User: An aromatic tryptophan on one of the target's strands marks this site. The target is a HicB family antitoxin from a type II toxin-antitoxin system of Cytophagales, possibly just one domain.

Target: MKQATYRVLLRKEPEGVYTAIVPSIPGCVTWGETIEEAIAMAREAAEGCLEVYAEKGIPIDDDSETFEYSINLPVAPLTDQAA

Starting minibinder: GPRVLYIPFARKVRRANHGRRMRAYALVEKENGLFIVTYDLKTKRIEEIEFFGEEEPSEEEIREAERSVREAMREILKEADPDRPPKNVRIRPR

Expert: That is the target's Trp31, and the site extends from its strand onto a helix bearing Cys49 and Val52. All structures and binding outcomes here are computed, not measured.

User: Each design edits the running best, initially the starting binder. The binder's Phe9, in its first strand, grazes target Val29, Thr30 and Trp31. Would binding be better or worse after F9T?

Expert: Worse, by prediction. No reliable pose emerges. Such light contacts hardly explain that, so the ring may support the binder's own structure.

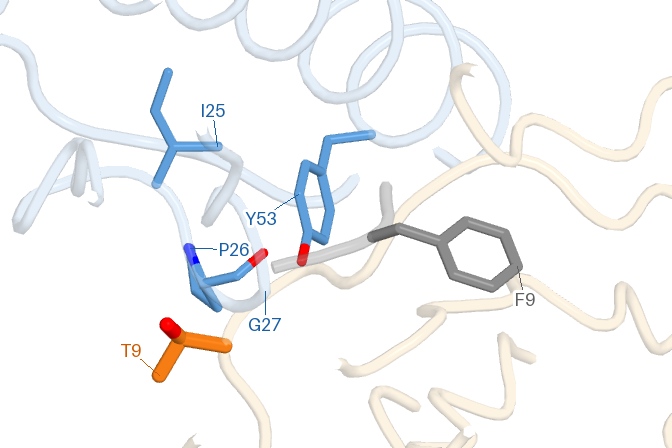
F9T on the earlier pose near Ile25, Pro26, Gly27 and Tyr53, with the old side chain gray, the new orange and target residues blue. In every panel, a dashed line is a polar contact in that particular model; the text follows the consensus of the predictions, so the two can differ.

User: Asn88, in the fifth strand, hydrogen-bonds to target Thr30 and the Met41 backbone. Sort N88Y: stronger, weaker or no change.

Expert: No predicted change. The pose is uncertain, though, leaving tyrosine's contacts unknown.

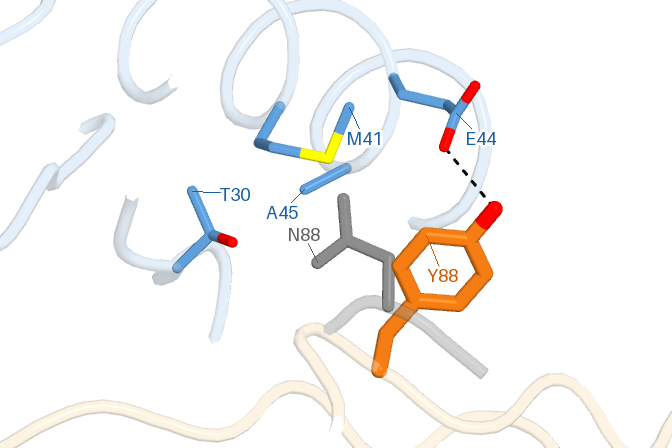
N88Y with target Thr30, Met41, Glu44 and Ala45.

User: Loop residue Pro85 brushes target Trp31. Is P85H a gain or a loss?

Expert: Seemingly neither; a computed wash. Histidine finds no lasting partner. Binder Ile36 gains target Gly27, while binder Arg84 loses its salt bridge to Glu33.

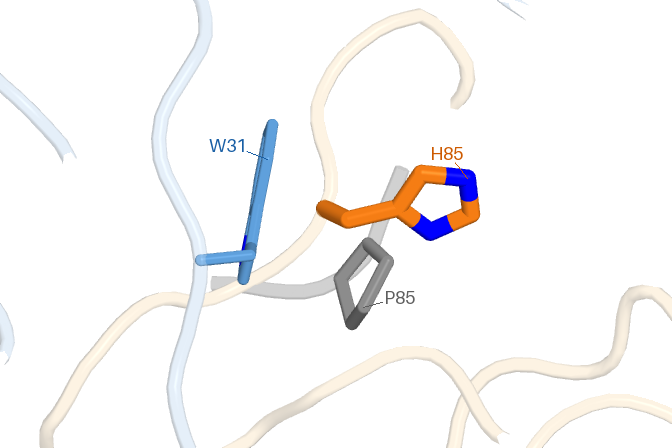
P85H beside target Trp31.

User: Arg92, in a loop, pairs with target Glu51. Better or worse after R92W?

Expert: Neither, it should be similar in the model. Tryptophan only skims target Val52. New contacts elsewhere, including binder Arg3 pairing with target Glu55, may offset the lost bridge.

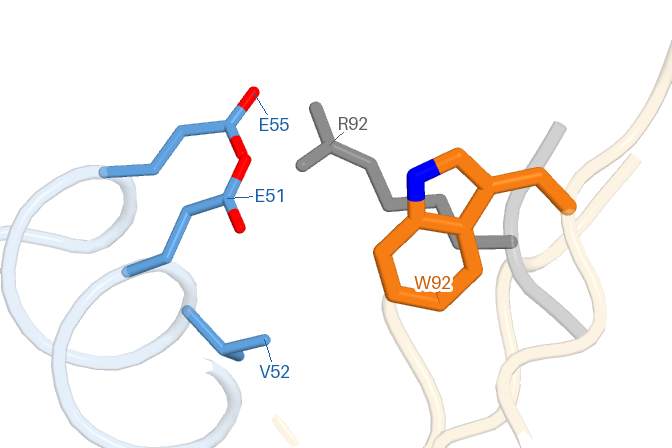
R92W with target Glu51, Val52 and Glu55.

User: Back to Phe9 and its faint contact with the target's Trp31 strand. Where does F9S fall?

Expert: Among predicted weaker binders, with no dependable pose. Like threonine, serine probably lacks the hydrophobic bulk needed here.

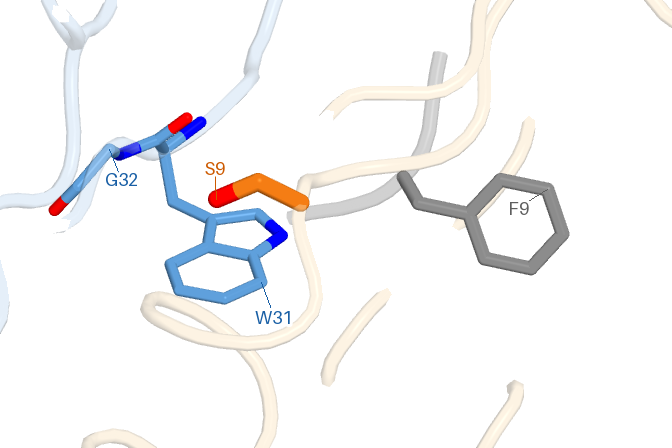
F9S on the earlier pose, near target Trp31 and Gly32.

User: Is P85M, replacing the proline that grazes target Trp31, a gain or a loss?

Expert: A predicted wash. Methionine does pack against Trp31, but as with histidine, binder Ile36 gains Gly27 and Arg84 loses Glu33, so the changes may cancel.

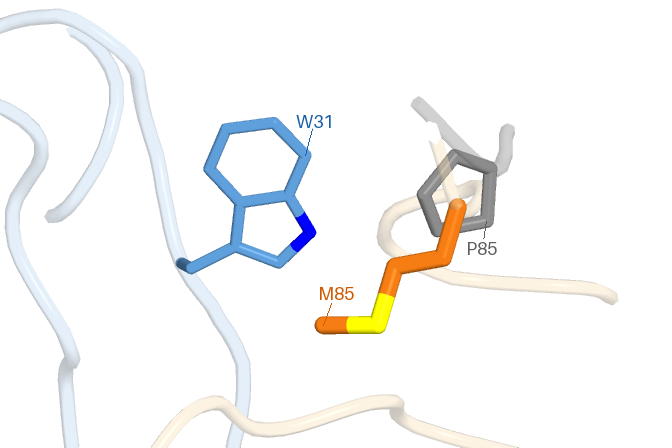
P85M beside target Trp31.

User: Lys12, in the first strand, has no steady partner; Tyr25, in the second, rests on target Val29. Better or worse after K12E+Y25P?

Expert: Better, by prediction, making this the running best. Pro25 covers target Gly27 and Val29, while Glu12 grazes Glu13 and Thr19. Binder Tyr6 gains Gly48, and binder Arg11 gains Val17 and a backbone hydrogen bond to Thr19. Compact proline may allow a closer fit, but neither edit is isolated.

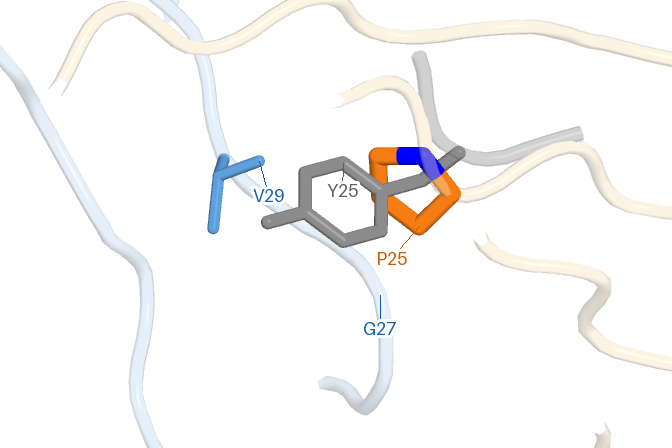
Y25P with target Gly27 and Val29.

User: Phe9 lightly touches the target's strand, and second-strand Leu27 nestles against target Cys49, Val52 and Tyr53. Sort F9E+L27F.

Expert: A far weaker binder, as modelled, with no trustworthy pose. Charge at 9 or crowding at 27 could be responsible; this pair cannot tell us which.

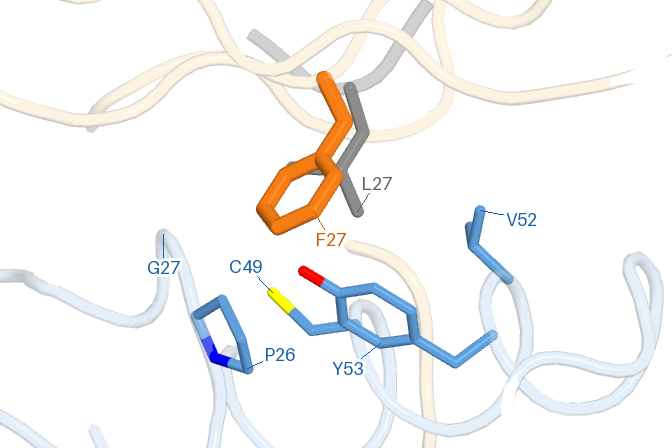
L27F on the earlier pose, near target Cys49, Val52 and Tyr53.

User: Second-strand Lys30 skims target Lys56. Asn88 now hydrogen-bonds to target Thr30, Glu44 and the Met41 backbone, and touches Ala45. Is K30S+N88K a gain or a loss?

Expert: A predicted loss. Ser30 still skims Lys56, but Lys88 holds nothing steadily. The pose shifts: binder Phe9 settles on target Thr30 and Trp31 and Arg11 pairs with Glu44, while contacts with Val17, Val29 and Val52 are lost. Losing asparagine's hydrogen bonds is a plausible cause, though N88Y left the outcome unchanged and both edits may contribute.

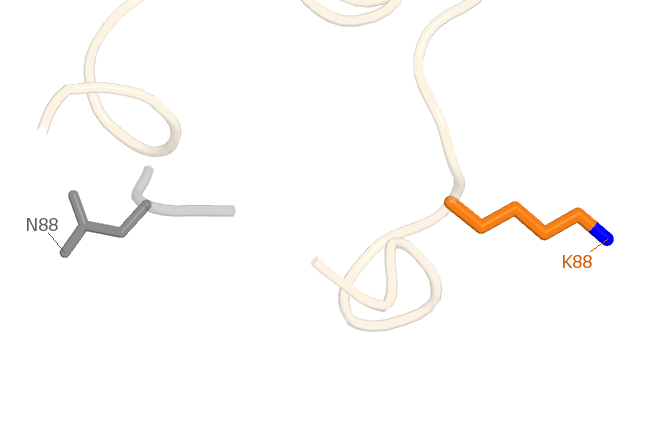
N88K, with the old binder laid onto the new pose and no target residue close enough to draw.

User: Better or worse after F9E alone, replacing the ring that brushes target Val29, Thr30 and Trp31?

Expert: Far worse, apparently, and the prediction finds no convincing pose. This edit suffices for a large loss, leaving the effect of L27F unknown. All three polar replacements suggest position 9 needs hydrophobic bulk.

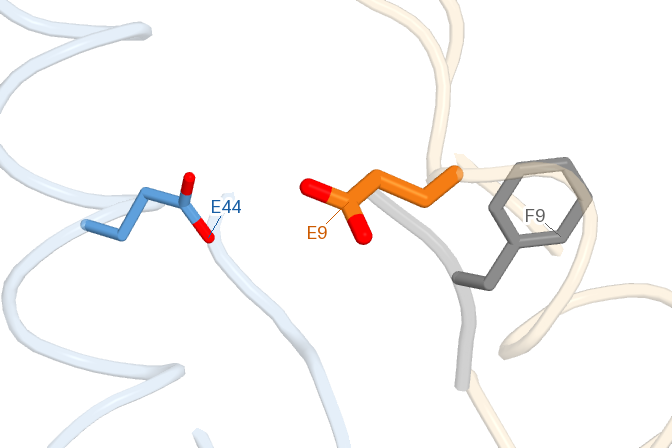
F9E on the earlier pose, near target Glu44.

User: Loop residue Arg84 forms a salt bridge with target Glu33. Sort R84Q.

Expert: No change is expected. Glutamine just reaches target Trp31, and binder Arg20 loses touch with Glu15. The Glu33 bridge looks dispensable.

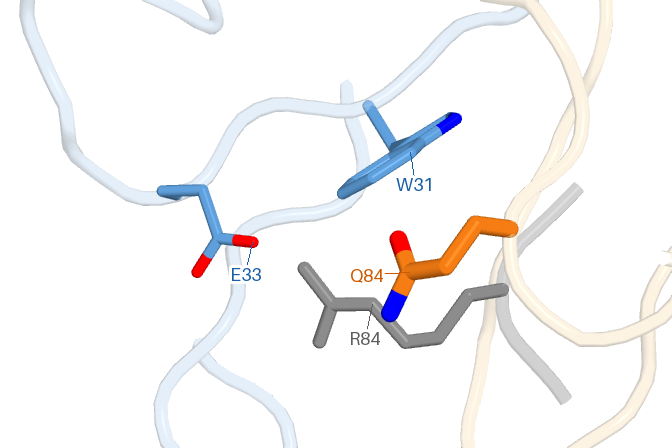
R84Q with target Trp31 and Glu33.

User: Glu12 grazes target Glu13 and Thr19. Gain or loss with E12T?

Expert: Neither, by prediction. Threonine keeps no steady contact, so glutamate itself seems unnecessary. That hints, without proof, that Y25P drove the earlier gain.

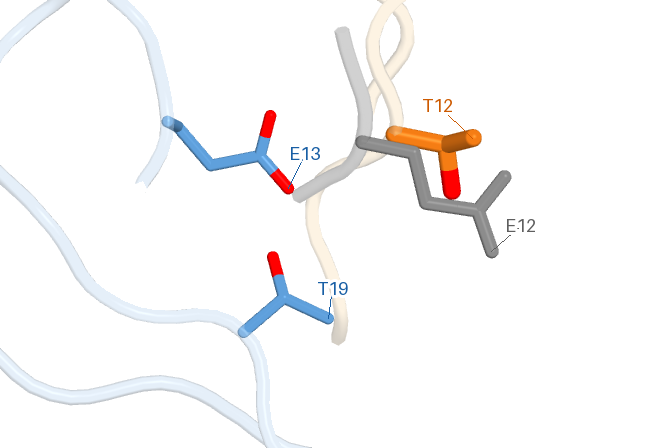
E12T with target Glu13 and Thr19.

User: Fifth-strand Arg90 pairs with target Glu51. Better or worse after R90H?

Expert: Neither, the computed binding is similar. Histidine loses the bridge, while binder Arg84 gains packing on Trp31. Neighboring arginines may cover for it.

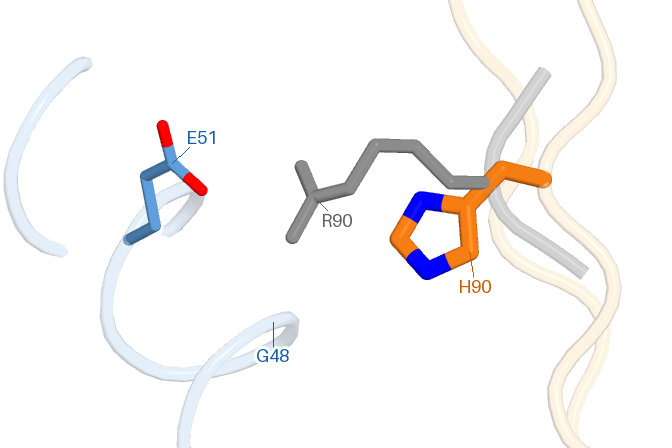
R90H with target Gly48 and Glu51.

User: Arg94, at the binder's tail, also bridges to target Glu51. Sort R94L.

Expert: No predicted change. Leucine finds no lasting contact. Glu51 has several arginine partners, which probably makes any one expendable.

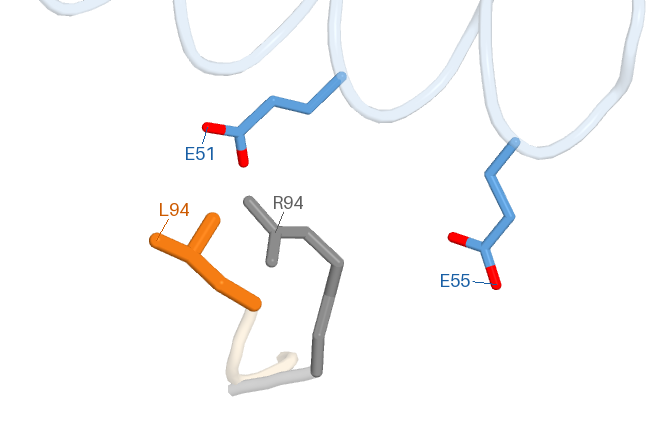
R94L with target Glu51 and Glu55.

User: Third-strand Ile36 lies on target Pro26 and Gly27, and Arg84 pairs with Glu33. Gain or loss with I36W+R84Y?

Expert: A large predicted loss, with no reliable pose. Since Arg84 tolerated glutamine, tryptophan crowding the target's loop is the likelier cause, but tyrosine could contribute.

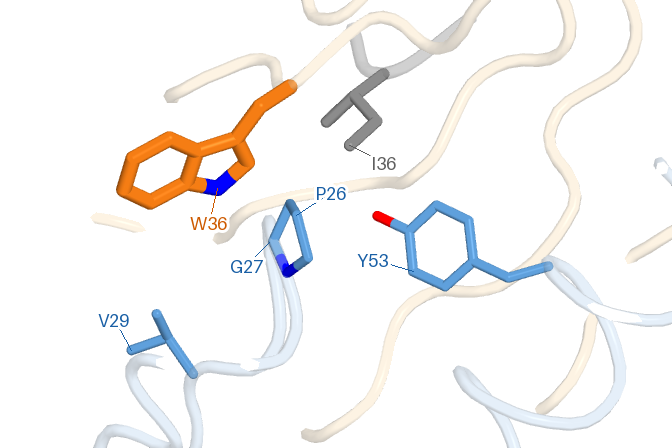
I36W with target Pro26, Gly27, Val29 and Tyr53.

User: First-strand Val13 touches target Glu13 and Pro14, with a backbone hydrogen bond to that glutamate. Better or worse after V13T?

Expert: Better, as modelled, so it joins the running best. Threonine keeps the backbone bond and adds another hydrogen bond to Glu13; a hydroxyl on a valine-like shape probably suits this polar edge. Binder Arg84 also gains Trp31 and Lys87 a backbone bond to Thr30, while Ile36 loses Gly27.

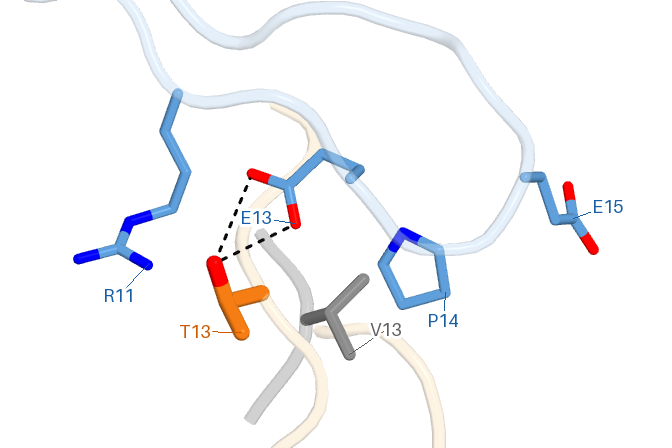
V13T with target Arg11, Glu13, Pro14 and Glu15.

User: Leu27 sits against target Cys49, Val52 and Tyr53. Sort L27K.

Expert: Far weaker, by prediction, and the pose becomes uncertain. Lysine would likely bury a charge against this hydrophobic helix face.

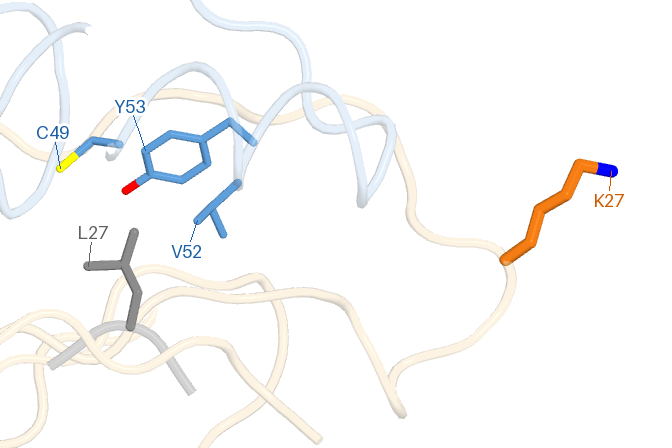
L27K on the earlier pose, near target Cys49, Val52 and Tyr53.

User: First-strand Pro8 only brushes target Gly27, Val29 and Cys49. Gain or loss with P8F?

Expert: A predicted gain, carried into the running best. Phenylalanine packs against target Val29, Ala45 and Cys49, apparently filling hydrophobic space between strand and helix. Binder Tyr6 trades Glu44, Ala45 and Cys49 for Val52 and a hydrogen bond to Glu51, and Ile36 regains Gly27.

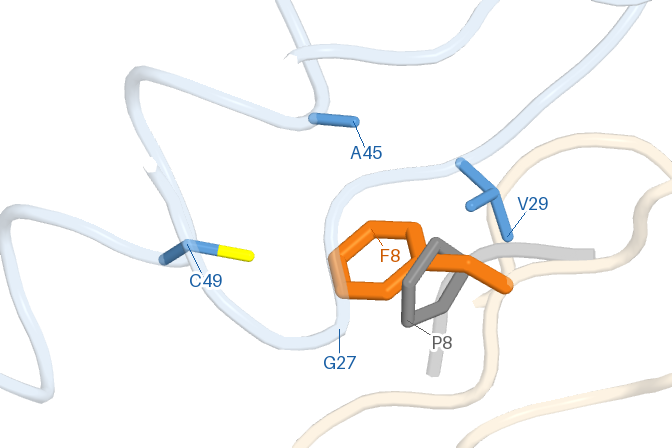
P8F with target Gly27, Val29, Ala45 and Cys49.

User: Second-strand His18 has no steady target contact. Better or worse after H18G?

Expert: Neither, it should be similar in the model, so His18 stays. Glycine makes no lasting contact either, consistent with a position outside the interface.

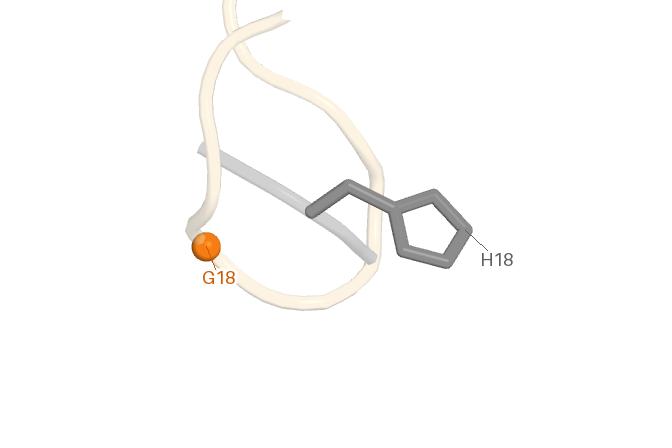
H18G, with the old binder laid onto the new pose and no target residue close enough to draw.

User: Which design is best overall?

Expert: The one carrying P8F+K12E+V13T+Y25P. It is predicted to bind far better than the start, with a confidently modelled interface.

Final binder: GPRVLYIFFARETRRANHGRRMRAPALVEKENGLFIVTYDLKTKRIEEIEFFGEEEPSEEEIREAERSVREAMREILKEADPDRPPKNVRIRPR

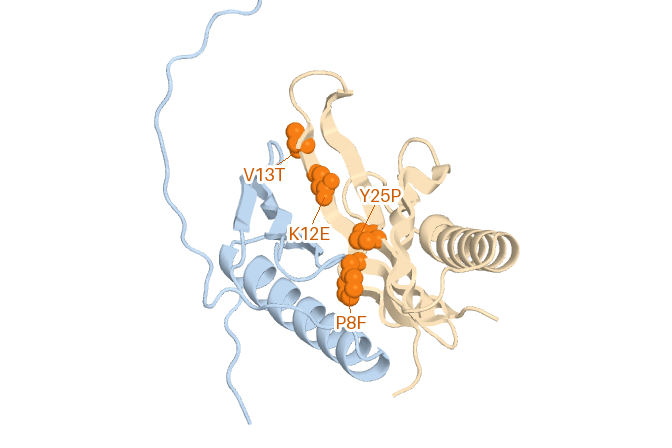
The final complex, with the target pale blue, the binder pale orange and changed side chains as orange spheres.

User: What does this target want from a binder?

Expert: The predictions favor hydrophobic side chains covering the target's strand and helix: binder Phe8 on Val29, Ala45 and Cys49, Leu27 on Cys49 and Val52, and Leu34 on Val52, Tyr53 and Ile58. Compact Pro25 and Ile36 lie against target Gly27, and Phe9 appears necessary despite its light contact.

Around that core, they favor a hydroxyl at binder position 13 for target Glu13. The best design also keeps Asn88 bonded to target Thr30, Met41 and Glu44, and Lys87 across Trp31 and paired with Glu37. Individual salt bridges from binder positions 84, 90, 92 and 94 seem optional.

The predictions argue against small polar or acidic residues at binder position 9 and lysine at 27. Less certainly, since each came with another edit, they discourage tryptophan at 36 and lysine at 88.